# A nanobody at the strand edge of a BrnT family toxin

Let's begin with a threonine. It sits on a strand of our target, a BrnT family toxin from Alphaproteobacteria, with its backbone open to hydrogen bonding. Our binder is a nanobody. All the structures and binding outcomes here are computational predictions, computed rather than measured.

Here is the target: MDDRWTWDPIKAERNLAKHRVSFELAALVFQDPMQLTFDDPERSEMRFRTLGSVGGAVLVVAHTCPTETEPGRIISARRATPRERRMYHEKP

Here is the starting nanobody: QVQLVETGGGLVQAGGSLRLSCAASGSTVSTYAMGWFRQAPGKEREFVATINRNGGRTYYADSVKGRFTISRDNGKNMVYLQMHSLKPEDTAIYYCAASAFYNTISARLYRYWGQGTQVTVSS

Here is the predicted structure of the unmutated complex.
Amino acid sequence: MDDRWTWDPIKAERNLAKHRVSFELAALVFQDPMQLTFDDPERSEMRFRTLGSVGGAVLVVAHTCPTETEPGRIISARRATPRERRMYHEKP
Amino acid sequence: QVQLVETGGGLVQAGGSLRLSCAASGSTVSTYAMGWFRQAPGKEREFVATINRNGGRTYYADSVKGRFTISRDNGKNMVYLQMHSLKPEDTAIYYCAASAFYNTISARLYRYWGQGTQVTVSS
């Protein structure tokens, strides 16, 4: 699996201002072996969300799917809600 | 490239048990999350269970929790689905699949798929 991630710097600045999560930090979610990835039906351009932990914080990262030839793109990132945190900690 | 072959399907009475096996060849499964999906006639393929790369985390569809167990044996390049308390609603073709993500319930993120094995649960 290609773990490389890229992003739009303007969206990264907006996301940091709005959610106080940098895309550099969000990318570390994909190194969490306990991460879980879901379909994201909210927007046509957004395909998936990944729930994972970085530095003790559980984050939700919206992104595309990396392929063998192209990196995945990070679209937004935020801290998980209490329901999402329970999902991260409770599942299986 | 990894090739996946499911075995262990068959006909079983409601309340019975089956164990499905997924044998991988062409590459080791240790770098993949592994999943089981199923498809009943006329329905969309649905998620059943996943297990992450190192086996430390599993995730189950609500409809099978407490009845099904996914496991993996990376040394033998095998993945299993142990099914208990089977119901007629569990009747479907069961597919083993592999994903480069650490763990996912999204079928669209599974790159490699087996041909499937039929499970039929009679009442």

We number sequentially along each chain, without an antibody numbering scheme. That threonine is target Thr37, and the binder's CDR3 runs alongside it, pairing backbone to backbone through Asn103 and Ile105. Binder Ser106 and Arg108 engage target Asp39, while CDR2 reaches toward target Pro33, Met34 and the C-terminal region. Each candidate is made from the working design, the best so far, and compared with it.

## 1. Candidate T58I

The T58I variant's affinity is estimated to be close to that of the starting design. Thr58, in the binder's CDR2, only grazes target Pro92, whereas isoleucine rests against it. A hydrocarbon side chain suits a proline ring, but this contact apparently adds little. We keep the starting design.

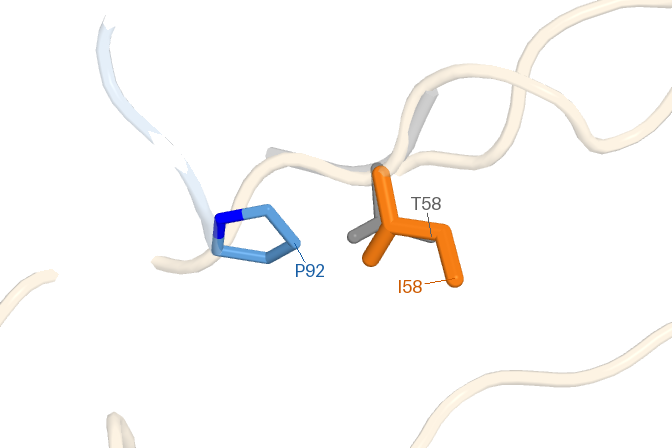
T58I beside target Pro92, with the old side chain in gray, the new one in orange and target residues in blue. The close-ups each come from a single predicted structure, whose polar contacts are dashed; the text counts only contacts that most of the models share.

## 2. Candidate T58D with S106N

The thing to know about T58D with S106N is that it greatly weakens the predicted interaction. Binder Thr58 starts with little contact, while Ser106 in CDR3 hydrogen-bonds to target Asp39. The variant cannot be placed reliably on the target, so we have no new contacts to read and cannot separate the substitutions. We carry neither forward.

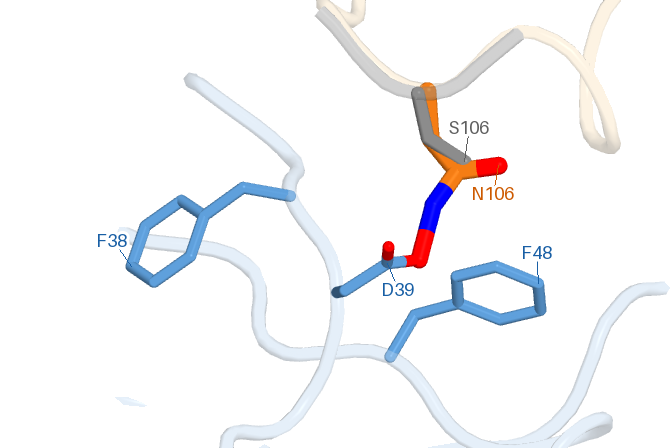
S106N with target Phe38, Asp39 and Phe48.

## 3. Candidate N52H with R57F

The computed effect of N52H with R57F is strongly detrimental. In CDR2, binder Asn52 hydrogen-bonds to the backbone of target Pro33, and Arg57 to that of target Met87 and Tyr88. Phenylalanine cannot donate such side-chain bonds, which may matter, but again there is no trustworthy complex to inspect. The starting design stays.

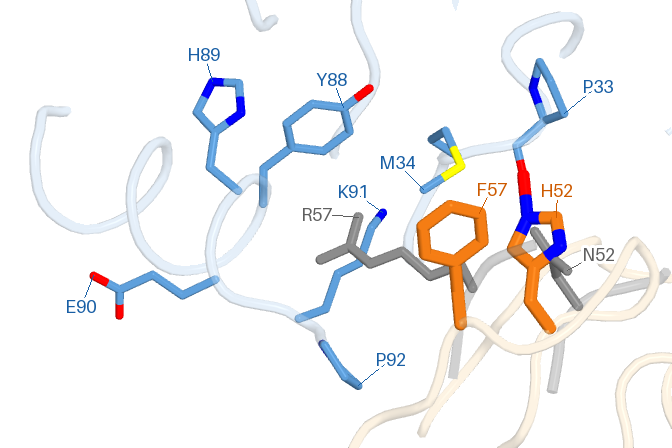
R57F and N52H near target Pro33, Met34 and Tyr88 through Pro92.

## 4. Candidate N103R with I105T

Predicted affinity after N103R with I105T stands above that of the working design. Both CDR3 positions keep their backbone pairing with target Thr37. Binder Arg103 still leans on target Leu36, and its long side chain adds hydrogen bonds to the backbone of target Met34 and Tyr88. Meanwhile, binder Thr105 gives up isoleucine's contact with target Phe38.

Arginine's reach is a plausible explanation, though the substitutions arrive together. Both enter the working design.

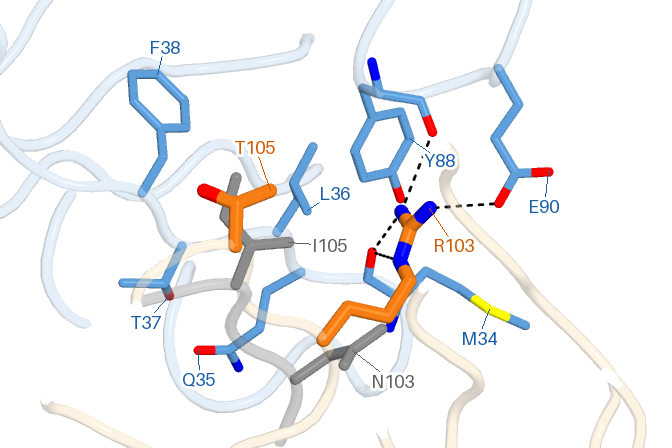
N103R and I105T with target Met34 through Phe38, Tyr88 and Glu90.

## 5. Candidate T58M with R103P

T58M with R103P leaves the nanobody a much weaker binder in the prediction. Binder Thr58, which in the working design hydrogen-bonds to target Glu90, becomes a methionine lying against target Pro92. Binder Pro103 retains a backbone bond to target Thr37 but loses arginine's hold on target Met34, Leu36 and Tyr88. Both positions give up hydrogen bonds, so either could contribute. We set the pair aside.

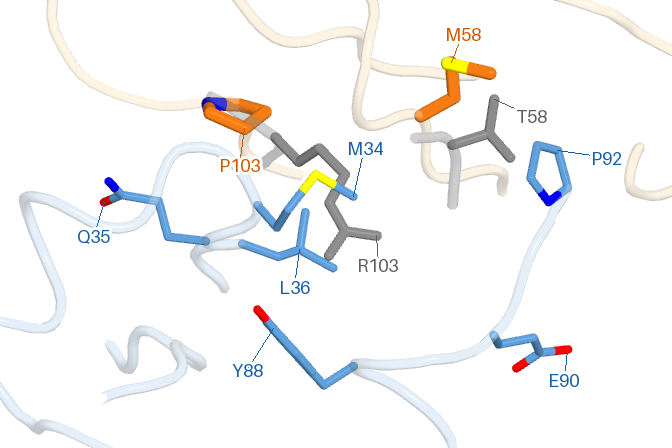
R103P and T58M near target Met34, Leu36, Tyr88, Glu90 and Pro92.

## 6. Candidate F101Y with R103F

Against the working design, F101Y with R103F likely loses on predicted binding by a wide margin. Binder Phe101 in CDR3 sits against target Thr37 and Cys65; tyrosine leaves them and merely skims target Arg4. Binder Phe103 covers target Gln35 and Leu36, but its ring cannot reproduce arginine's bonds to target Met34 and Tyr88. Nonpolar contact seems a poor substitute here, and we keep neither.

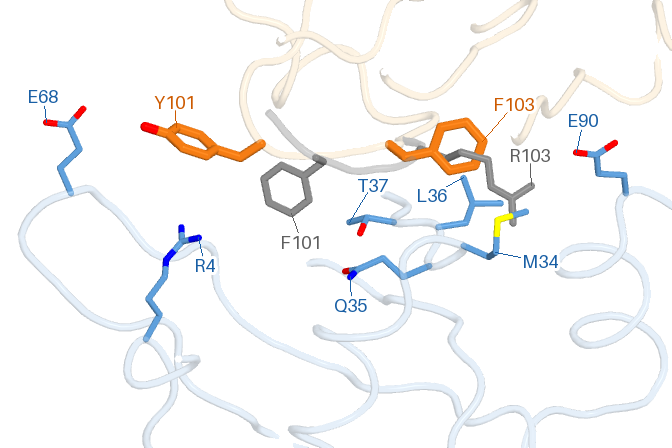
R103F and F101Y near target Arg4, Met34 through Thr37, Glu68 and Glu90.

## 7. Candidate F101L with R103L

The F101L and R103L variant's affinity is estimated to be lower than the working design's. Binder Leu101 finds no lasting partner in place of target Thr37 and Cys65. Binder Leu103 keeps the strand pairing and the contact with target Leu36, but lacks arginine's side-chain hydrogen bonds. Either loss could explain the drop, and the working design stands.

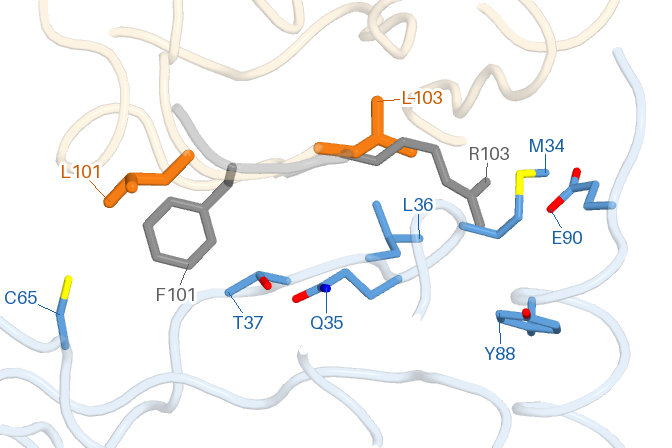
R103L and F101L near target Met34 through Thr37, Cys65, Tyr88 and Glu90.

## 8. Candidate N52S with Y102L

What matters about N52S with Y102L is that it weakens the modelled interaction. Binder Asn52 by now only brushes target Pro33 and Met34, and the shorter serine has no persistent contact. In CDR3, binder Leu102 lies against target Pro33 and Gln35 just as tyrosine does. These small differences do not clearly explain the loss. We keep neither.

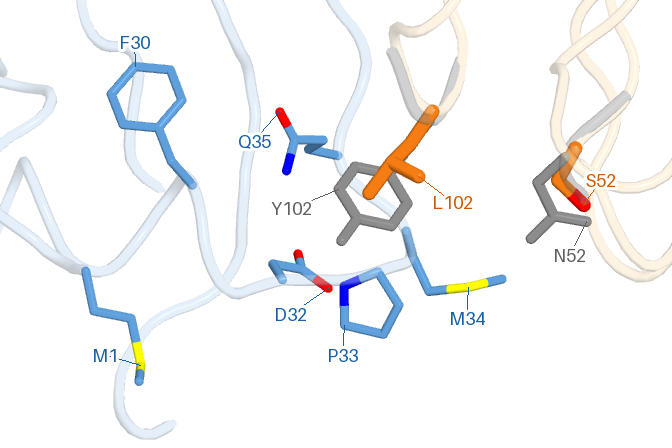
Y102L and N52S near target Met1, Phe30 and Asp32 through Gln35.

## 9. Candidate T58I

The predicted effect of T58I, now alongside binder Arg103 and Thr105, is neutral. Threonine hydrogen-bonds to target Glu90. Isoleucine gives up the hydroxyl, pairs with Glu90 through the backbone, and nestles against target Glu90, Lys91 and Pro92. This looks like an even trade of polar for nonpolar contact, so threonine stays.

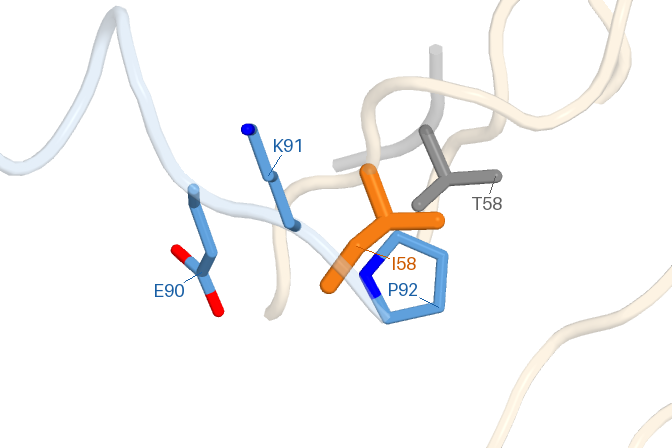
T58I with target Glu90, Lys91 and Pro92.

## 10. Candidate Y102G

Computed affinity after Y102G stands above that of the working design. Notice that we are removing a side chain: tyrosine lies against target Pro33 and Gln35, while glycine scarcely reaches Gln35. Next door, binder Phe101 leaves target Cys65 and meets target Phe30 and His63.

Glycine's small size and flexible backbone may let CDR3 settle in a way that tyrosine and leucine do not. This substitution comes alone, so it earns the credit, and we carry it forward.

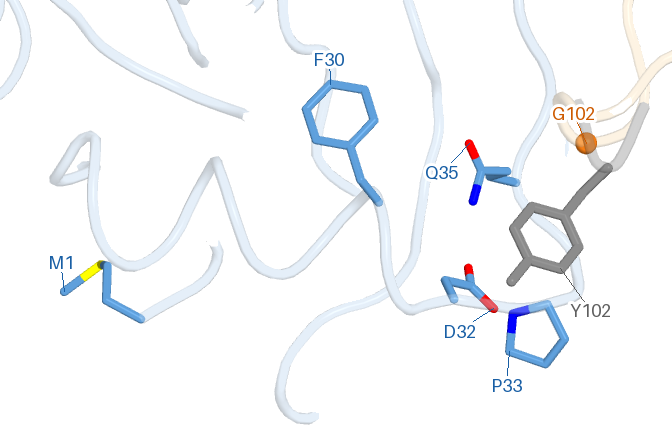
Y102G near target Met1, Phe30, Asp32, Pro33 and Gln35.

## 11. Candidate R57Y

R57Y leaves the nanobody an equally good binder, by prediction. Binder Arg57 at this stage rests on target Met34, and tyrosine spreads over both Met34 and Pro33. An arginine's hydrocarbon stem and an aromatic ring can each cover such nonpolar residues, which may explain the tie. We retain arginine.

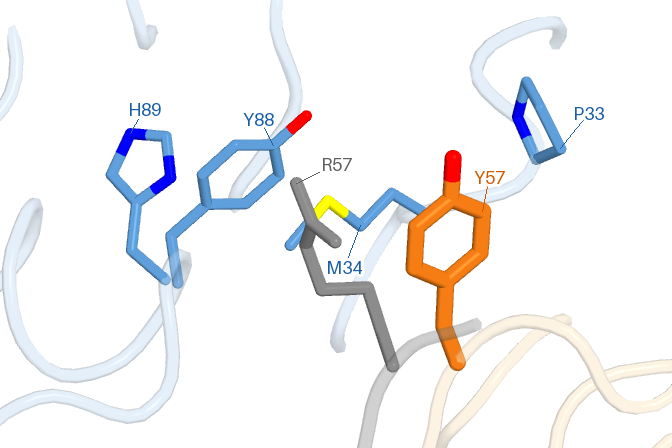
R57Y with target Pro33, Met34, Tyr88 and His89.

## 12. Candidate L109I

Against the working design, L109I likely ties on predicted binding. Binder Leu109 in CDR3 touches target Thr37, Phe48 and Cys65, and isoleucine keeps Thr37 and Phe48. This largely nonpolar patch seems to accept either branching pattern. Leucine stays.

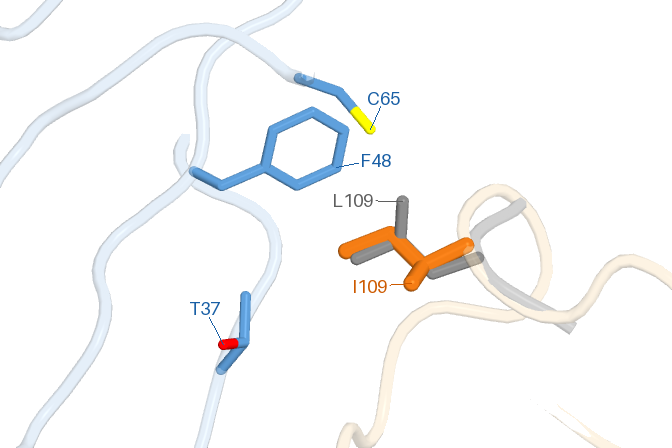
L109I with target Thr37, Phe48 and Cys65.

## 13. Candidate G56D with T58I

The G56D and T58I variant's affinity is estimated to be higher than the working design's. In CDR2, binder Gly56 has no regular partner, and Thr58 now only grazes target Glu90. Asp56 lightly touches target Met34 and Glu90 through Pro92, while Ile58 pairs with the Glu90 backbone and fits against Glu90, Lys91 and Pro92.

Isoleucine supplies the firmer contacts, yet alone it ties in both earlier settings. The gain may depend on its neighbor or on the Gly102 background. Both substitutions join the working design.

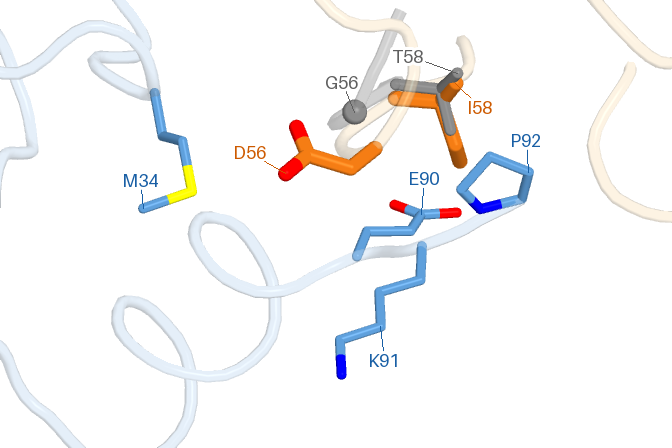
T58I and G56D with target Met34, Glu90, Lys91 and Pro92.

## 14. Candidate D56S with R108L

The point about D56S with R108L is that it leaves the predicted interaction about where it is. Binder Ser56 makes the same faint contacts as aspartate. Binder Leu108 stays against target Met46 but loses arginine's salt bridge to target Asp39. Neither charge looks essential, although opposing effects could cancel. The working design is unchanged.

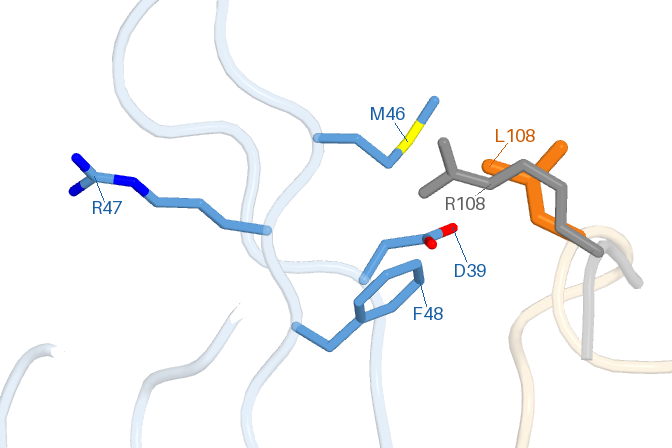
R108L with target Asp39, Met46, Arg47 and Phe48.

## 15. Candidate T105S with S106K

The modelled effect of T105S with S106K is severely detrimental. In the working design, binder Thr105 pairs with target Thr37 and now touches Phe38, while binder Ser106 hydrogen-bonds to target Asp39 and sits against Phe48. The variant has no dependable placement. Lysine might seem a natural partner for aspartate, but like asparagine earlier it may be too big here; neither is tested alone. We discard the pair.

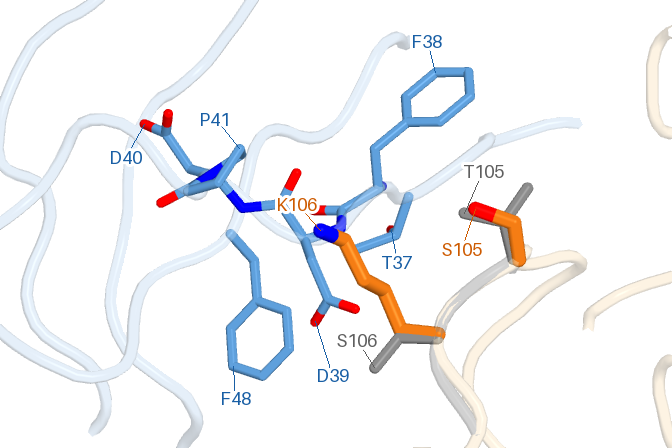
S106K and T105S, with the variant laid onto the earlier design's pose, near target Thr37 through Pro41 and Phe48.

## 16. Candidate N52H

Predicted affinity after N52H stands below that of the working design. Where binder Asn52 only skims target Pro33 and Met34, histidine hydrogen-bonds to the Pro33 backbone and presses against Met34. Binder Asp62 even gains a salt bridge to target Arg83. So the contacts look richer and do not account for the loss. Asparagine stays.

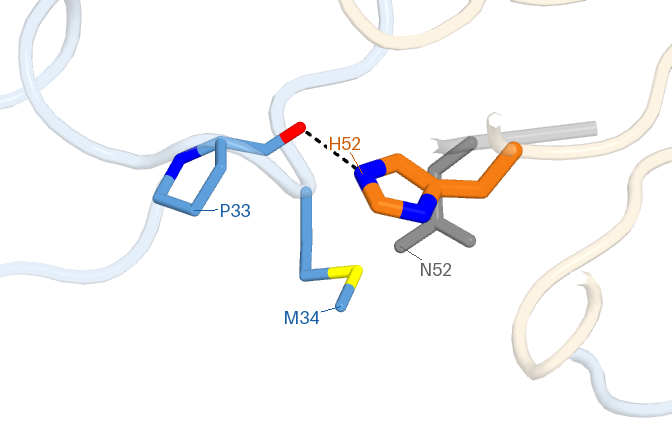
N52H with target Pro33 and Met34.

## 17. Candidate G55L with T105L

G55L with T105L leaves the nanobody a weaker binder, as computed. Binder position 55 in CDR2 hardly reaches target Pro92 with either residue. Binder Leu105 keeps threonine's contacts and adds target Leu36, but binder Tyr59 loses touch with target Phe38. Leucine may crowd that tyrosine, or CDR2 may need its glycine. We take neither forward.

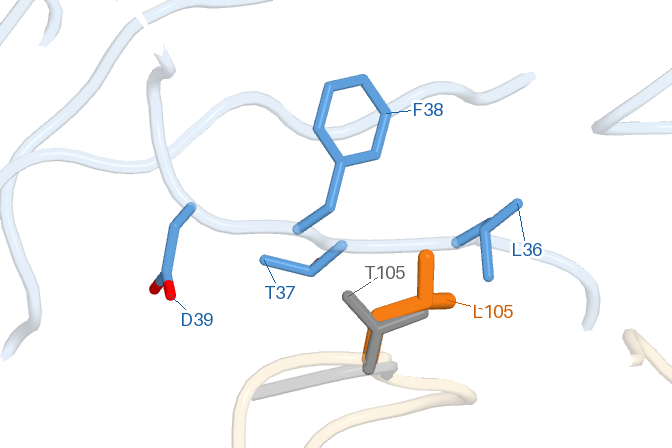
T105L with target Leu36 through Asp39.

## 18. Candidate Y59W with R108H

Against the working design, Y59W with R108H is expected to tie on binding. Binder Tyr59 in CDR2 covers target Leu36, Phe38 and Met87, and the larger tryptophan extends to Glu90. Binder His108 keeps target Met46 but forfeits the salt bridge to target Asp39. That bridge again looks dispensable, unless tryptophan compensates. We keep tyrosine and arginine.

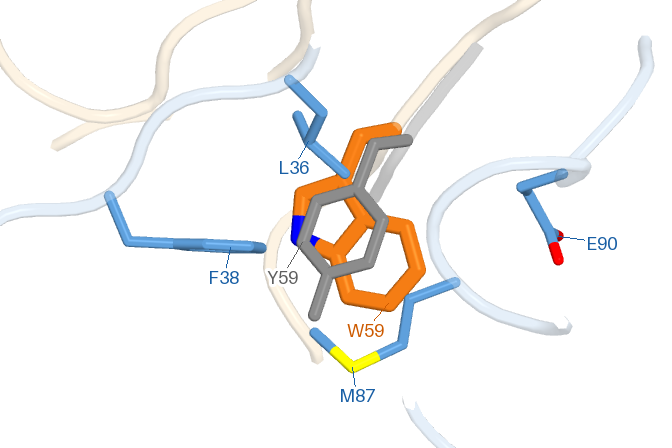
Y59W with target Leu36, Phe38, Met87 and Glu90.

## 19. Candidate R57H with R103L

The R57H and R103L variant's affinity is estimated to be far lower than the working design's. Binder Arg57 lies along target Met34, His89 and Lys91. Histidine keeps only Met34, though it avoids the close approach of like charges at Lys91. Binder Leu103 loses the hydrogen bonds to target Met34, Gln35 and Tyr88, and binder Ile58 lets go of target Glu90 and Lys91. The grip on the target's tail seems to loosen broadly, and we keep neither substitution.

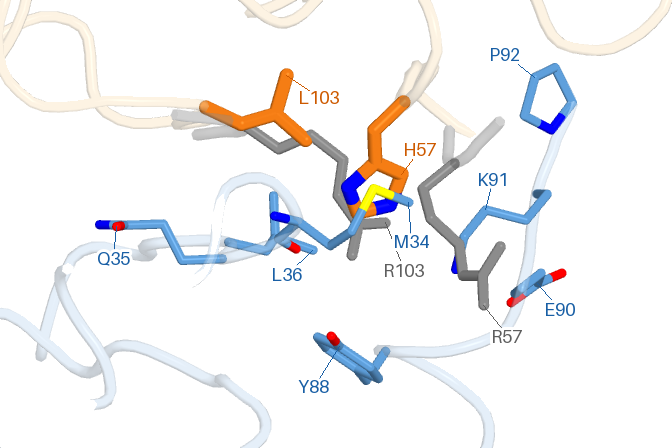
R103L and R57H near target Met34 through Leu36, Tyr88 and Glu90 through Pro92.

## What this target wants

The best design is candidate 13, carrying G56D, T58I, Y102G, N103R and I105T. It is predicted to bind far better than the start, with a confidently modelled interface.

Here is its sequence: QVQLVETGGGLVQAGGSLRLSCAASGSTVSTYAMGWFRQAPGKEREFVATINRNGDRIYYADSVKGRFTISRDNGKNMVYLQMHSLKPEDTAIYYCAASAFGRTTSARLYRYWGQGTQVTVSS

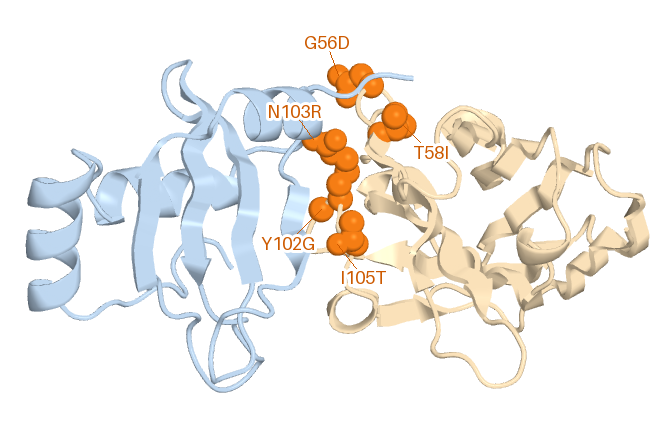
The final complex, with the target in pale blue, the binder in pale orange and side chains that differ from the start as orange spheres.

We come back to target Thr37. The predictions favor a CDR3 whose backbone pairs with it at binder positions 103 and 105, with binder Thr104 adding a hydrogen bond. At 103 they favor arginine, long and polar enough to reach the backbone of target Met34 and Tyr88. Around it they favor compact residues: glycine at 102, threonine at 105 and serine at 106, facing target Asp39.

They also favor nonpolar cover beside that strand: an aromatic at binder 59 over target Leu36, Phe38 and Met87, and leucine or isoleucine at binder 109 against target Phe48. Binder Ile58 holds the target's tail, though its benefit appears only together with G56D. Binder position 57 accepts arginine or tyrosine, and the salt bridge from binder 108 seems optional.

Finally, the predictions argue against histidine at binder 52 and, with the caution that these come from paired substitutions, against replacing binder Phe101, enlarging Ser106 or putting a nonpolar residue in place of Arg103.